Substitutions in a minibinder against a Lactococcus DUF5648 protein

The target is a DUF5648 domain-containing protein from Lactococcus.

Target sequence: MRKTTILTSICLMGTAVLLGSINTSNVSADTQENTEIGIIYRVYNPNTGEHVYTNSIFEESRLFDIGWKDEGEAFYIPEFEVGKDNSNQGPLVSRLYNPNAGDHFYTSNQYEISELVKKGWKRDQIIFPTAKVGIPVYRLYNPNAIVGAHFYTTSSFERDNLVNHGWRYEGVAFNSVNSMGGTTK

Starting binder sequence: MIEEKMEKALEEFREVLKELGIPEDLFQEFKKMVKEAFDSPEFEELFSQKFKEFIREIQEKNGGMSEETYSKLHKALLELVRKLSALKEELEQ

The two are predicted to dock like this:
């Protein structure tokens, strides 16, 4: 019943088996350290300027082998775990792919998904949960790009820097969580 | 030849885990999964599932995991995946 970093490939069991946590009293630090948190990695194509966000180590490996640059952890996501507290899981982010441009888009907004699919975008295998309450992931749009038009970050510094360089701030795309072990960086 | 190369890749991963203070018994469980699942068409899925279990067990035994430790572990895991993927390509020839 466990969700993995390959939420799209094996985890048809995502929200279908939403289980309550094991009924333990709130035991502070130890309980927090056992909360399952996933990581979304950012990979950069220096030839196109596109950033790709993935929870798949195998996709990351394949991109690295063809010349993309590993940029490390982009943000953290809550992951479902049987017997643990999953009450902070929010809507799922879908990754959509434009087969004509090769660009990717990330959203939990069902209206956006529907409109992009009508325009020929395809959902792919990358899917991950968001948090109901957490750290905002900001979305930025480059009106001058065809590929790599969107950028996602929890960093207000990156957000403001991109705005100063002509990107359009589009608001909070979804919420992430604190890093491993409950510490925000 | 493939088995020897796989053992070398796993040993390199083991050395990073040792440097990070990760218990040997957790590595041996992970290694067993990799070797048993390597030829499976579901290898990527099984690998990812076992890695999540591995992370959880480390957190439980060590009382958590710092971002620095996770970053180093991720880098080592990525290198292991690259080497295992290259070996799977070699096997198909």

All structures and binding outcomes described here are computed predictions, not laboratory measurements.

1. Problem: S48Q and F51Q both lie in binder helix 3. Ser48 only grazes target Phe58, and Phe51 has no consistent partner. Does the pair sacrifice binding strength relative to the start? Solution: No, predicted strength improves, and this variant becomes the running best. In a shifted pose, Gln48 hydrogen-bonds to target Ser56 and the backbone of Ile57 and rests against Phe58, while binder Gln51 meets target Ile57. Glutamine's reach and polar amide plausibly suit this site, though neither substitution can be credited alone.

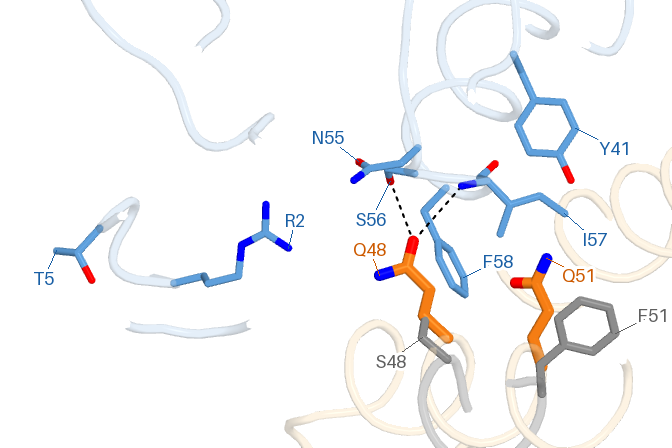
S48Q and F51Q near target Ser56, Ile57 and Phe58, with old side chains gray, new ones orange and target residues blue. The close-ups each come from a single predicted structure, whose polar contacts are dashed; the description keeps to bonds found in a majority of the models.

2. Problem: E44Y and R56Y replace charges in helix 3. Glu44 touches target Phe58 and forms a salt bridge with Arg62; binder Arg56 pairs with target Glu36 and Glu81. Briefly, what happens to binding? Solution: It is predicted to be badly impaired. The tyrosines still touch target Phe58 and Glu36, but the salt bridges vanish, the pose moves, and binder Gln48 loses its bond to target Ser56. Neutral rings probably cannot replace the lost charge pairing.

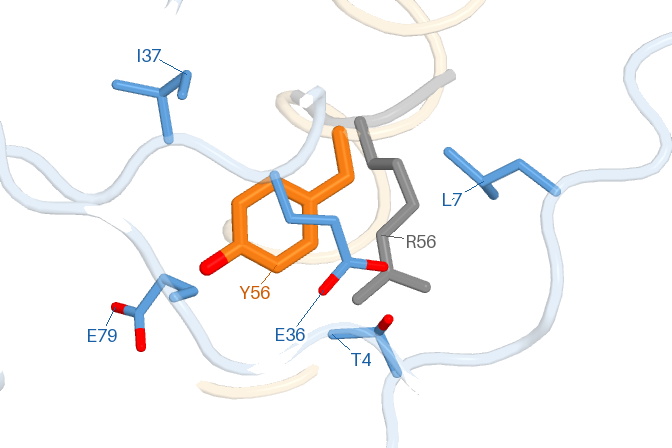
R56Y near target Glu36 and Glu79, with the old binder overlaid on the new pose.

3. Problem: M65Y changes a binder loop residue that brushes target Ser179 and Met180, and E67R a helix 4 residue that brushes target Tyr76 and Ser179. Does binding go down? Solution: Yes, modelled binding goes down. Arg67 gains a salt bridge to target Glu73, while Tyr65 makes only glancing contact. As the binder shifts, its Tyr70 leaves target Ile39 and Ser179, and its Lys52 stops packing against target Glu79. These losses may outweigh the new bridge.

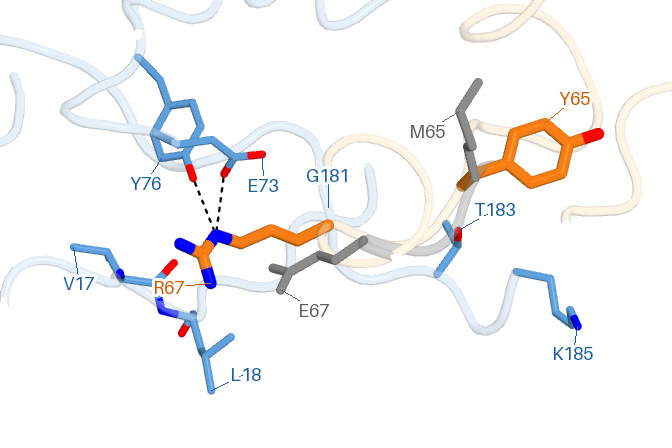
M65Y and E67R with target Glu73, Tyr76, Gly181 and Thr183.

4. Problem: G64Y alters a loop glycine lightly touching target Met180, and V81L a helix 4 valine seated on target Ile57 and Phe58. Where does this variant land relative to the running best? Solution: Far below it in predicted binding. No reliable bound arrangement emerges, so contacts cannot explain the drop. Leucine may crowd the valine's site, or the loop may need glycine's flexibility.

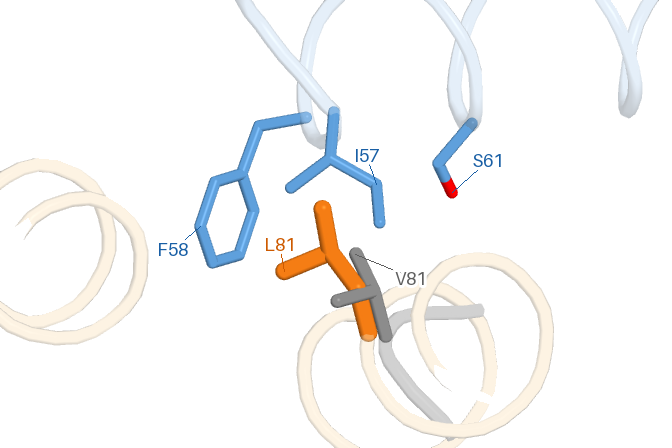
V81L beside target Ile57, Phe58 and Ser61, overlaid on the earlier design's pose.

5. Problem: S71R and V81W both change helix 4. Ser71 makes a backbone hydrogen bond with target Glu73, and Val81 contacts target Ile57 and Phe58. Is this variant stronger or weaker than the running best? Solution: Much weaker, by prediction, and the binder cannot be placed with confidence. Tryptophan may be too large for position 81, although the arginine could also contribute.

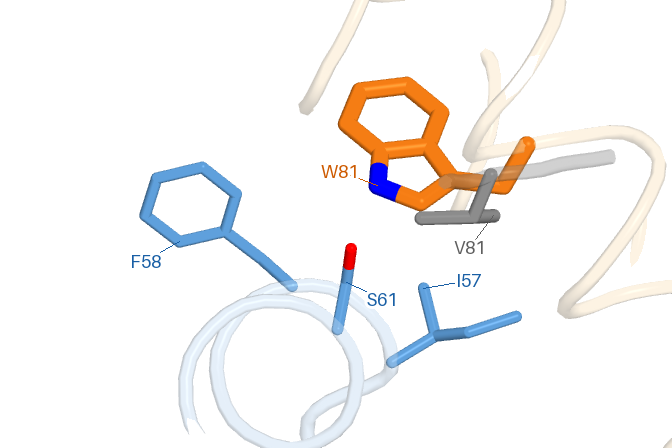
V81W with target Ile57, Phe58 and Ser61.

6. Problem: F43M replaces a helix 3 ring that leans on target Phe58. True or false: this variant binds less tightly than the running best. Solution: False; computed binding is roughly equal, and the substitution is not kept. Met43 still reaches target Phe58 in an adjusted pose, suggesting that a flexible nonpolar chain can do the ring's job here.

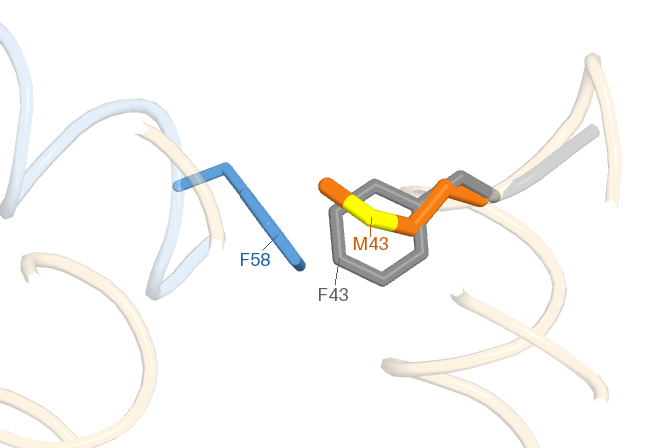
F43M beside target Phe58.

7. Problem: Y70R and V81K put positive charges into helix 4. Tyr70 lies against target Ile39, Tyr76 and Ser179, and binder Val81 against target Ile57 and Phe58. Does the pair sacrifice binding strength? Solution: Yes, a great deal of predicted strength is lost, and no dependable pose remains. Burying lysine's charge against nonpolar side chains would be costly, but this variant alone cannot separate the substitutions.

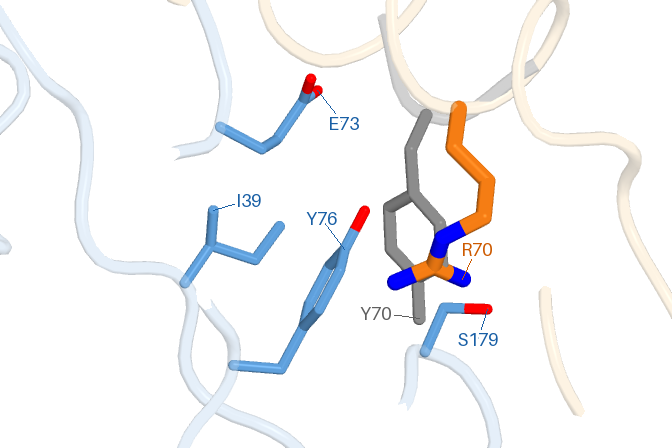
Y70R near target Ile39, Glu73, Tyr76 and Ser179, overlaid on the earlier design's pose.

8. Problem: F47D puts aspartate in helix 3, where Phe47 presses against target Phe58. Briefly, what is the effect on binding? Solution: It is severely impaired in the model, which finds no convincing complex. A short, charged side chain probably leaves the target's ring poorly covered and is itself costly to remove from water.

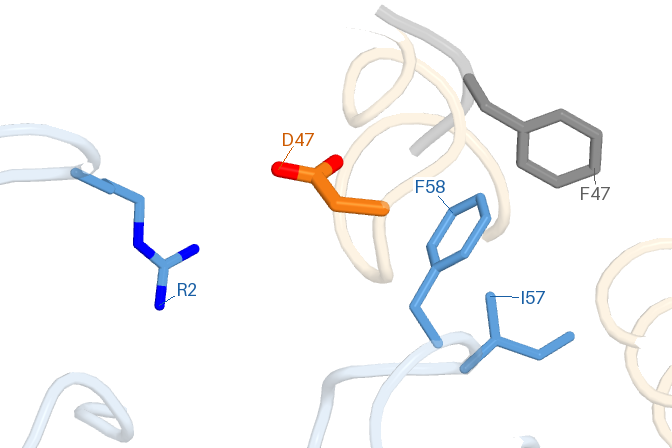
F47D near target Ile57 and Phe58, overlaid on the earlier design's pose.

9. Problem: Y70L and R82Y come together in helix 4. Tyr70 contacts target Ile39, Tyr76 and Ser179; binder Arg82 touches target Ser61 and Phe64 and forms a salt bridge with Asp65. Does binding fall? Solution: No, it is expected to stay level, and neither substitution is carried forward. Leu70 retains contact with target Tyr76, and Tyr82 hydrogen-bonds to target Asp65. Both positions appear tolerant, unless a gain at one masks a loss at the other.

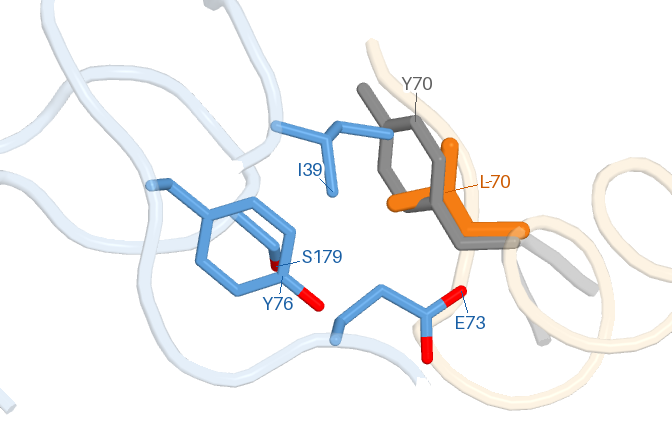
Y70L with target Ile39, Glu73, Tyr76 and Ser179.

10. Problem: F47R exchanges the helix 3 phenylalanine resting on target Phe58 for arginine. Where does the variant land relative to the running best? Solution: Far below it in the prediction, with no trustworthy placement on the target. Arginine is much longer than aspartate and opposite in charge, so their shared outcome suggests that losing the phenyl ring is the main cost.

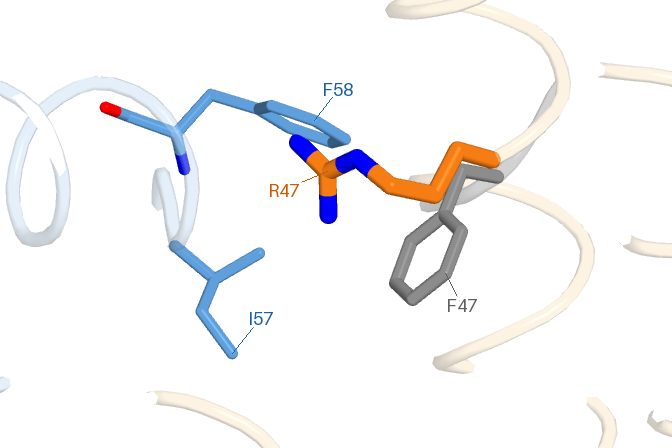
F47R near target Ile57 and Phe58, overlaid on the earlier design's pose.

11. Problem: K75R changes a helix 4 lysine that only skims target Asp70. Is this a stronger or weaker binder than the running best? Solution: Neither; predicted binding is about on par, and Lys75 stays. Arg75 finds no lasting partner, so exchanging one positive side chain for another probably matters little here.

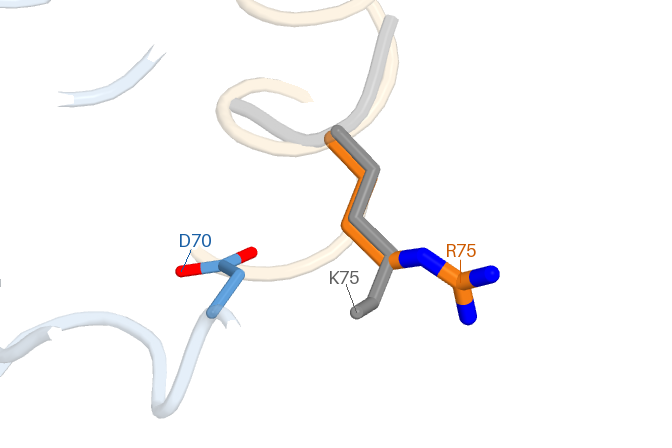
K75R near target Asp70.

12. Problem: F47L alters the helix 3 ring on target Phe58, and E67D shortens a helix 4 glutamate grazing target Tyr76 and Ser179. True or false: this variant binds less tightly than the running best. Solution: True, it is predicted to bind far less tightly. Leu47 still touches target Phe58, and Asp67 has no stable contact. However, binder Glu44 loses its bridge to target Arg62, and Gln48 trades its bonds to target Ser56 and Ile57 for the Asn55 backbone. Given the other position 47 variants, leucine is the likelier cause, though it is not isolated.

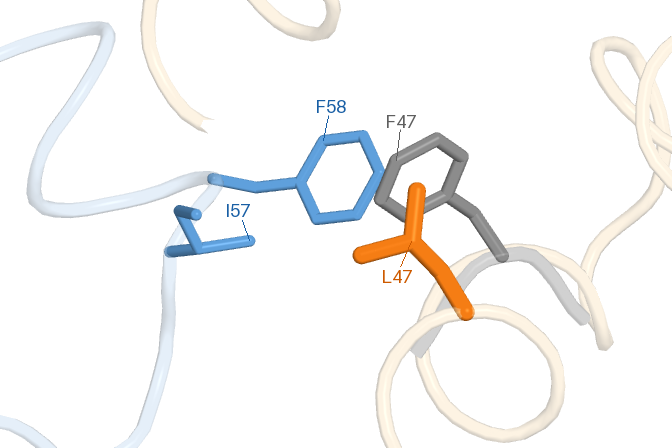
F47L with target Ile57 and Phe58.

13. Problem: L78N replaces a helix 4 leucine nestled among target Ile57, Glu60, Ser61 and Asp70. Does it sacrifice binding strength? Solution: Yes, modelled strength drops sharply. Asn78 reaches only target Ile57, and binder Gln48 loses its bond to that residue's backbone. The smaller, polar amide apparently cannot fill the space as leucine does.

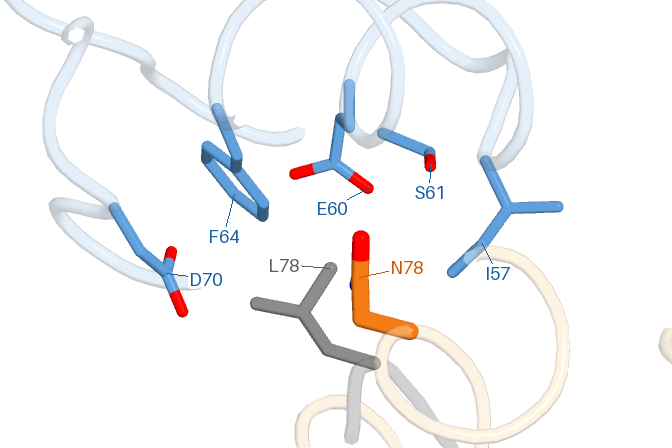
L78N among target Ile57, Glu60, Ser61, Phe64 and Asp70.

14. Problem: V81F enlarges the helix 4 valine that sits on target Ile57 and Phe58. Briefly, how does binding respond? Solution: Predicted binding is greatly impaired. Phe81 keeps those partners and adds target Ser61, but binder Phe43 and Phe47 both come off target Phe58, and Gln48 loses its bond to target Ser56. The extra bulk seems to displace helix 3 from its contacts, consistent with the earlier variants carrying larger residues here.

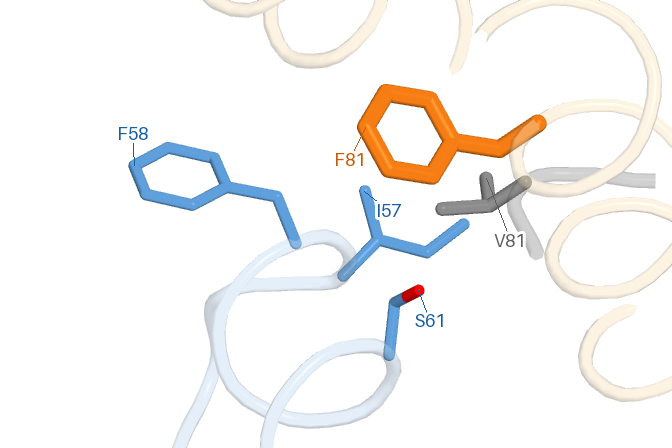
V81F with target Ile57, Phe58 and Ser61.

15. Problem: Y70F and H74E both lie in helix 4. Tyr70 touches target Ile39, Tyr76 and Ser179; binder His74 hydrogen-bonds to target Tyr41 and Glu60 and lies against Ile57. Does binding go down? Solution: Yes, computed binding falls steeply, leaving the pose uncertain. Glu74 would face the like charge of target Glu60, a more plausible penalty than removing a hydroxyl at position 70, though the effects are not separated.

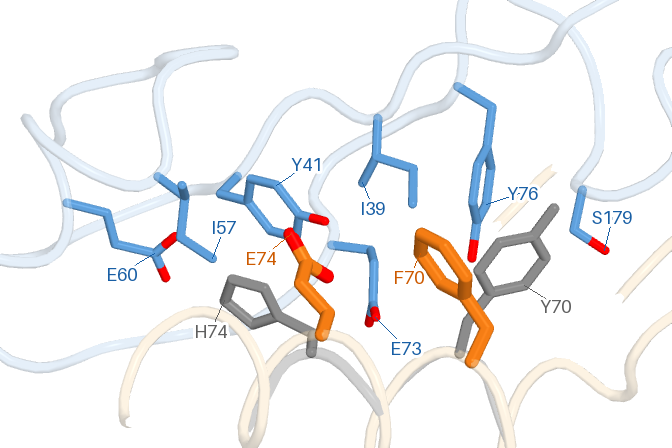
Y70F and H74E near target Ile39, Tyr41, Ile57, Glu60 and Tyr76, overlaid on the earlier design's pose.

16. Problem: E44Y alone replaces the helix 3 glutamate that touches target Phe58 and pairs with Arg62. Where does this variant land relative to the running best? Solution: It is predicted to land far below. Tyr44 stays on target Phe58 but forms no salt bridge, and in the altered pose binder Gln48 loses its hold on target Ser56, Ile57 and Phe58. The bridge may help position helix 3, and this substitution could by itself account for variant 2.

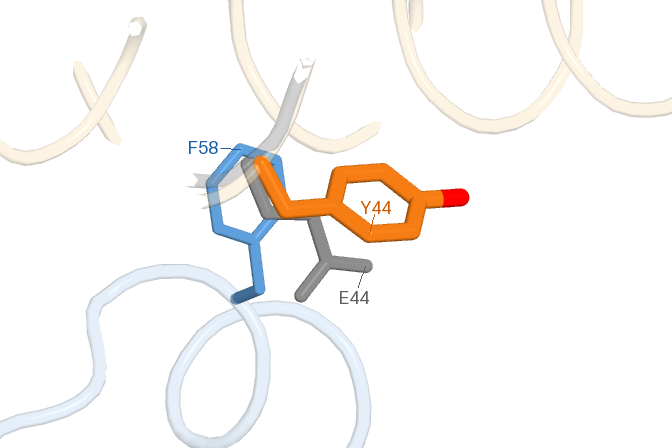
E44Y beside target Phe58, with the old binder overlaid on the new pose.

17. Problem: Y70R alone replaces the helix 4 tyrosine lying against target Ile39, Tyr76 and Ser179. Is this variant stronger or weaker than the running best? Solution: Stronger in the prediction, and it becomes the running best. The pose shifts, and Arg70 keeps contact with target Ile39 while forming a salt bridge with Glu73. Arginine probably suits the site by combining a nonpolar stem with a charged tip. This points to V81K as the liability in variant 7.

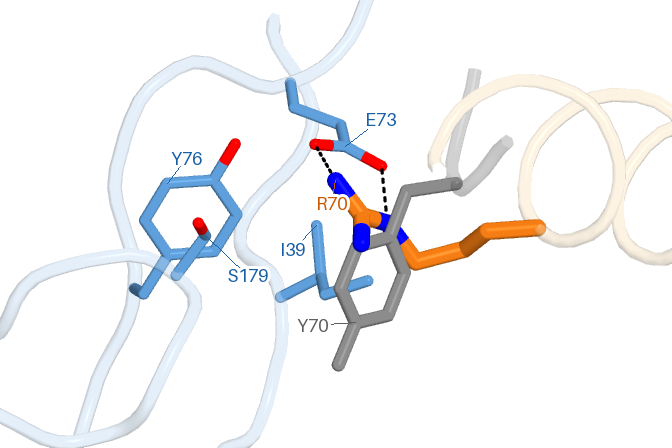
Y70R with target Ile39, Glu73, Tyr76 and Ser179.

18. Problem: L78K changes the helix 4 leucine that now contacts target Ile57, Glu60, Ser61 and Phe64. True or false: this variant binds less tightly than the running best. Solution: True, its modelled binding is far weaker. Lys78 forms a salt bridge with target Asp70 but gives up the leucine's packing, and as the binder moves, its Arg70 leaves target Ile39. The new charge pair apparently cannot repay those losses.

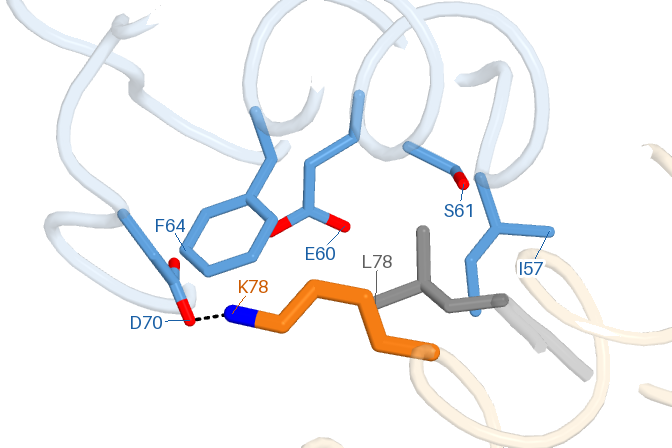
L78K among target Ile57, Glu60, Ser61, Phe64 and Asp70.

The best design overall is variant 17, which carries S48Q, F51Q and Y70R. It has a confidently modelled interface and is predicted to bind far better than the start.

Final binder sequence: MIEEKMEKALEEFREVLKELGIPEDLFQEFKKMVKEAFDSPEFEELFQQKQKEFIREIQEKNGGMSEETRSKLHKALLELVRKLSALKEELEQ

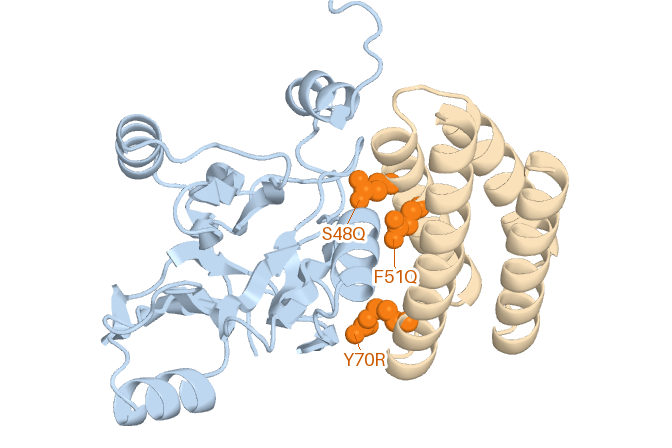
The whole final complex, with the target pale blue, the binder pale orange and side chains that differ from the start as orange spheres.

The predictions favor a binder whose helices 3 and 4 fit closely around target Ile57 and Phe58. On the binder, that means phenylalanine at 47, leucine at 78 and a compact valine at 81, with either phenylalanine or methionine at 43.

Around this core they favor matched polar partners: Glu44 for target Arg62, Gln48 for target Ser56 and the Ile57 backbone, and Arg70 for target Glu73. Binder Gln51 rests on target Ile57, and His74 bonds to target Tyr41 and Glu60, although the evidence for the histidine and both glutamines comes only from paired substitutions.

They disfavor charge at binder position 47, polar or charged residues at 78, extra bulk or charge at 81, tyrosine in place of Glu44 and, probably, an acid at 74. A new salt bridge appears to help only when the surrounding packing largely survives.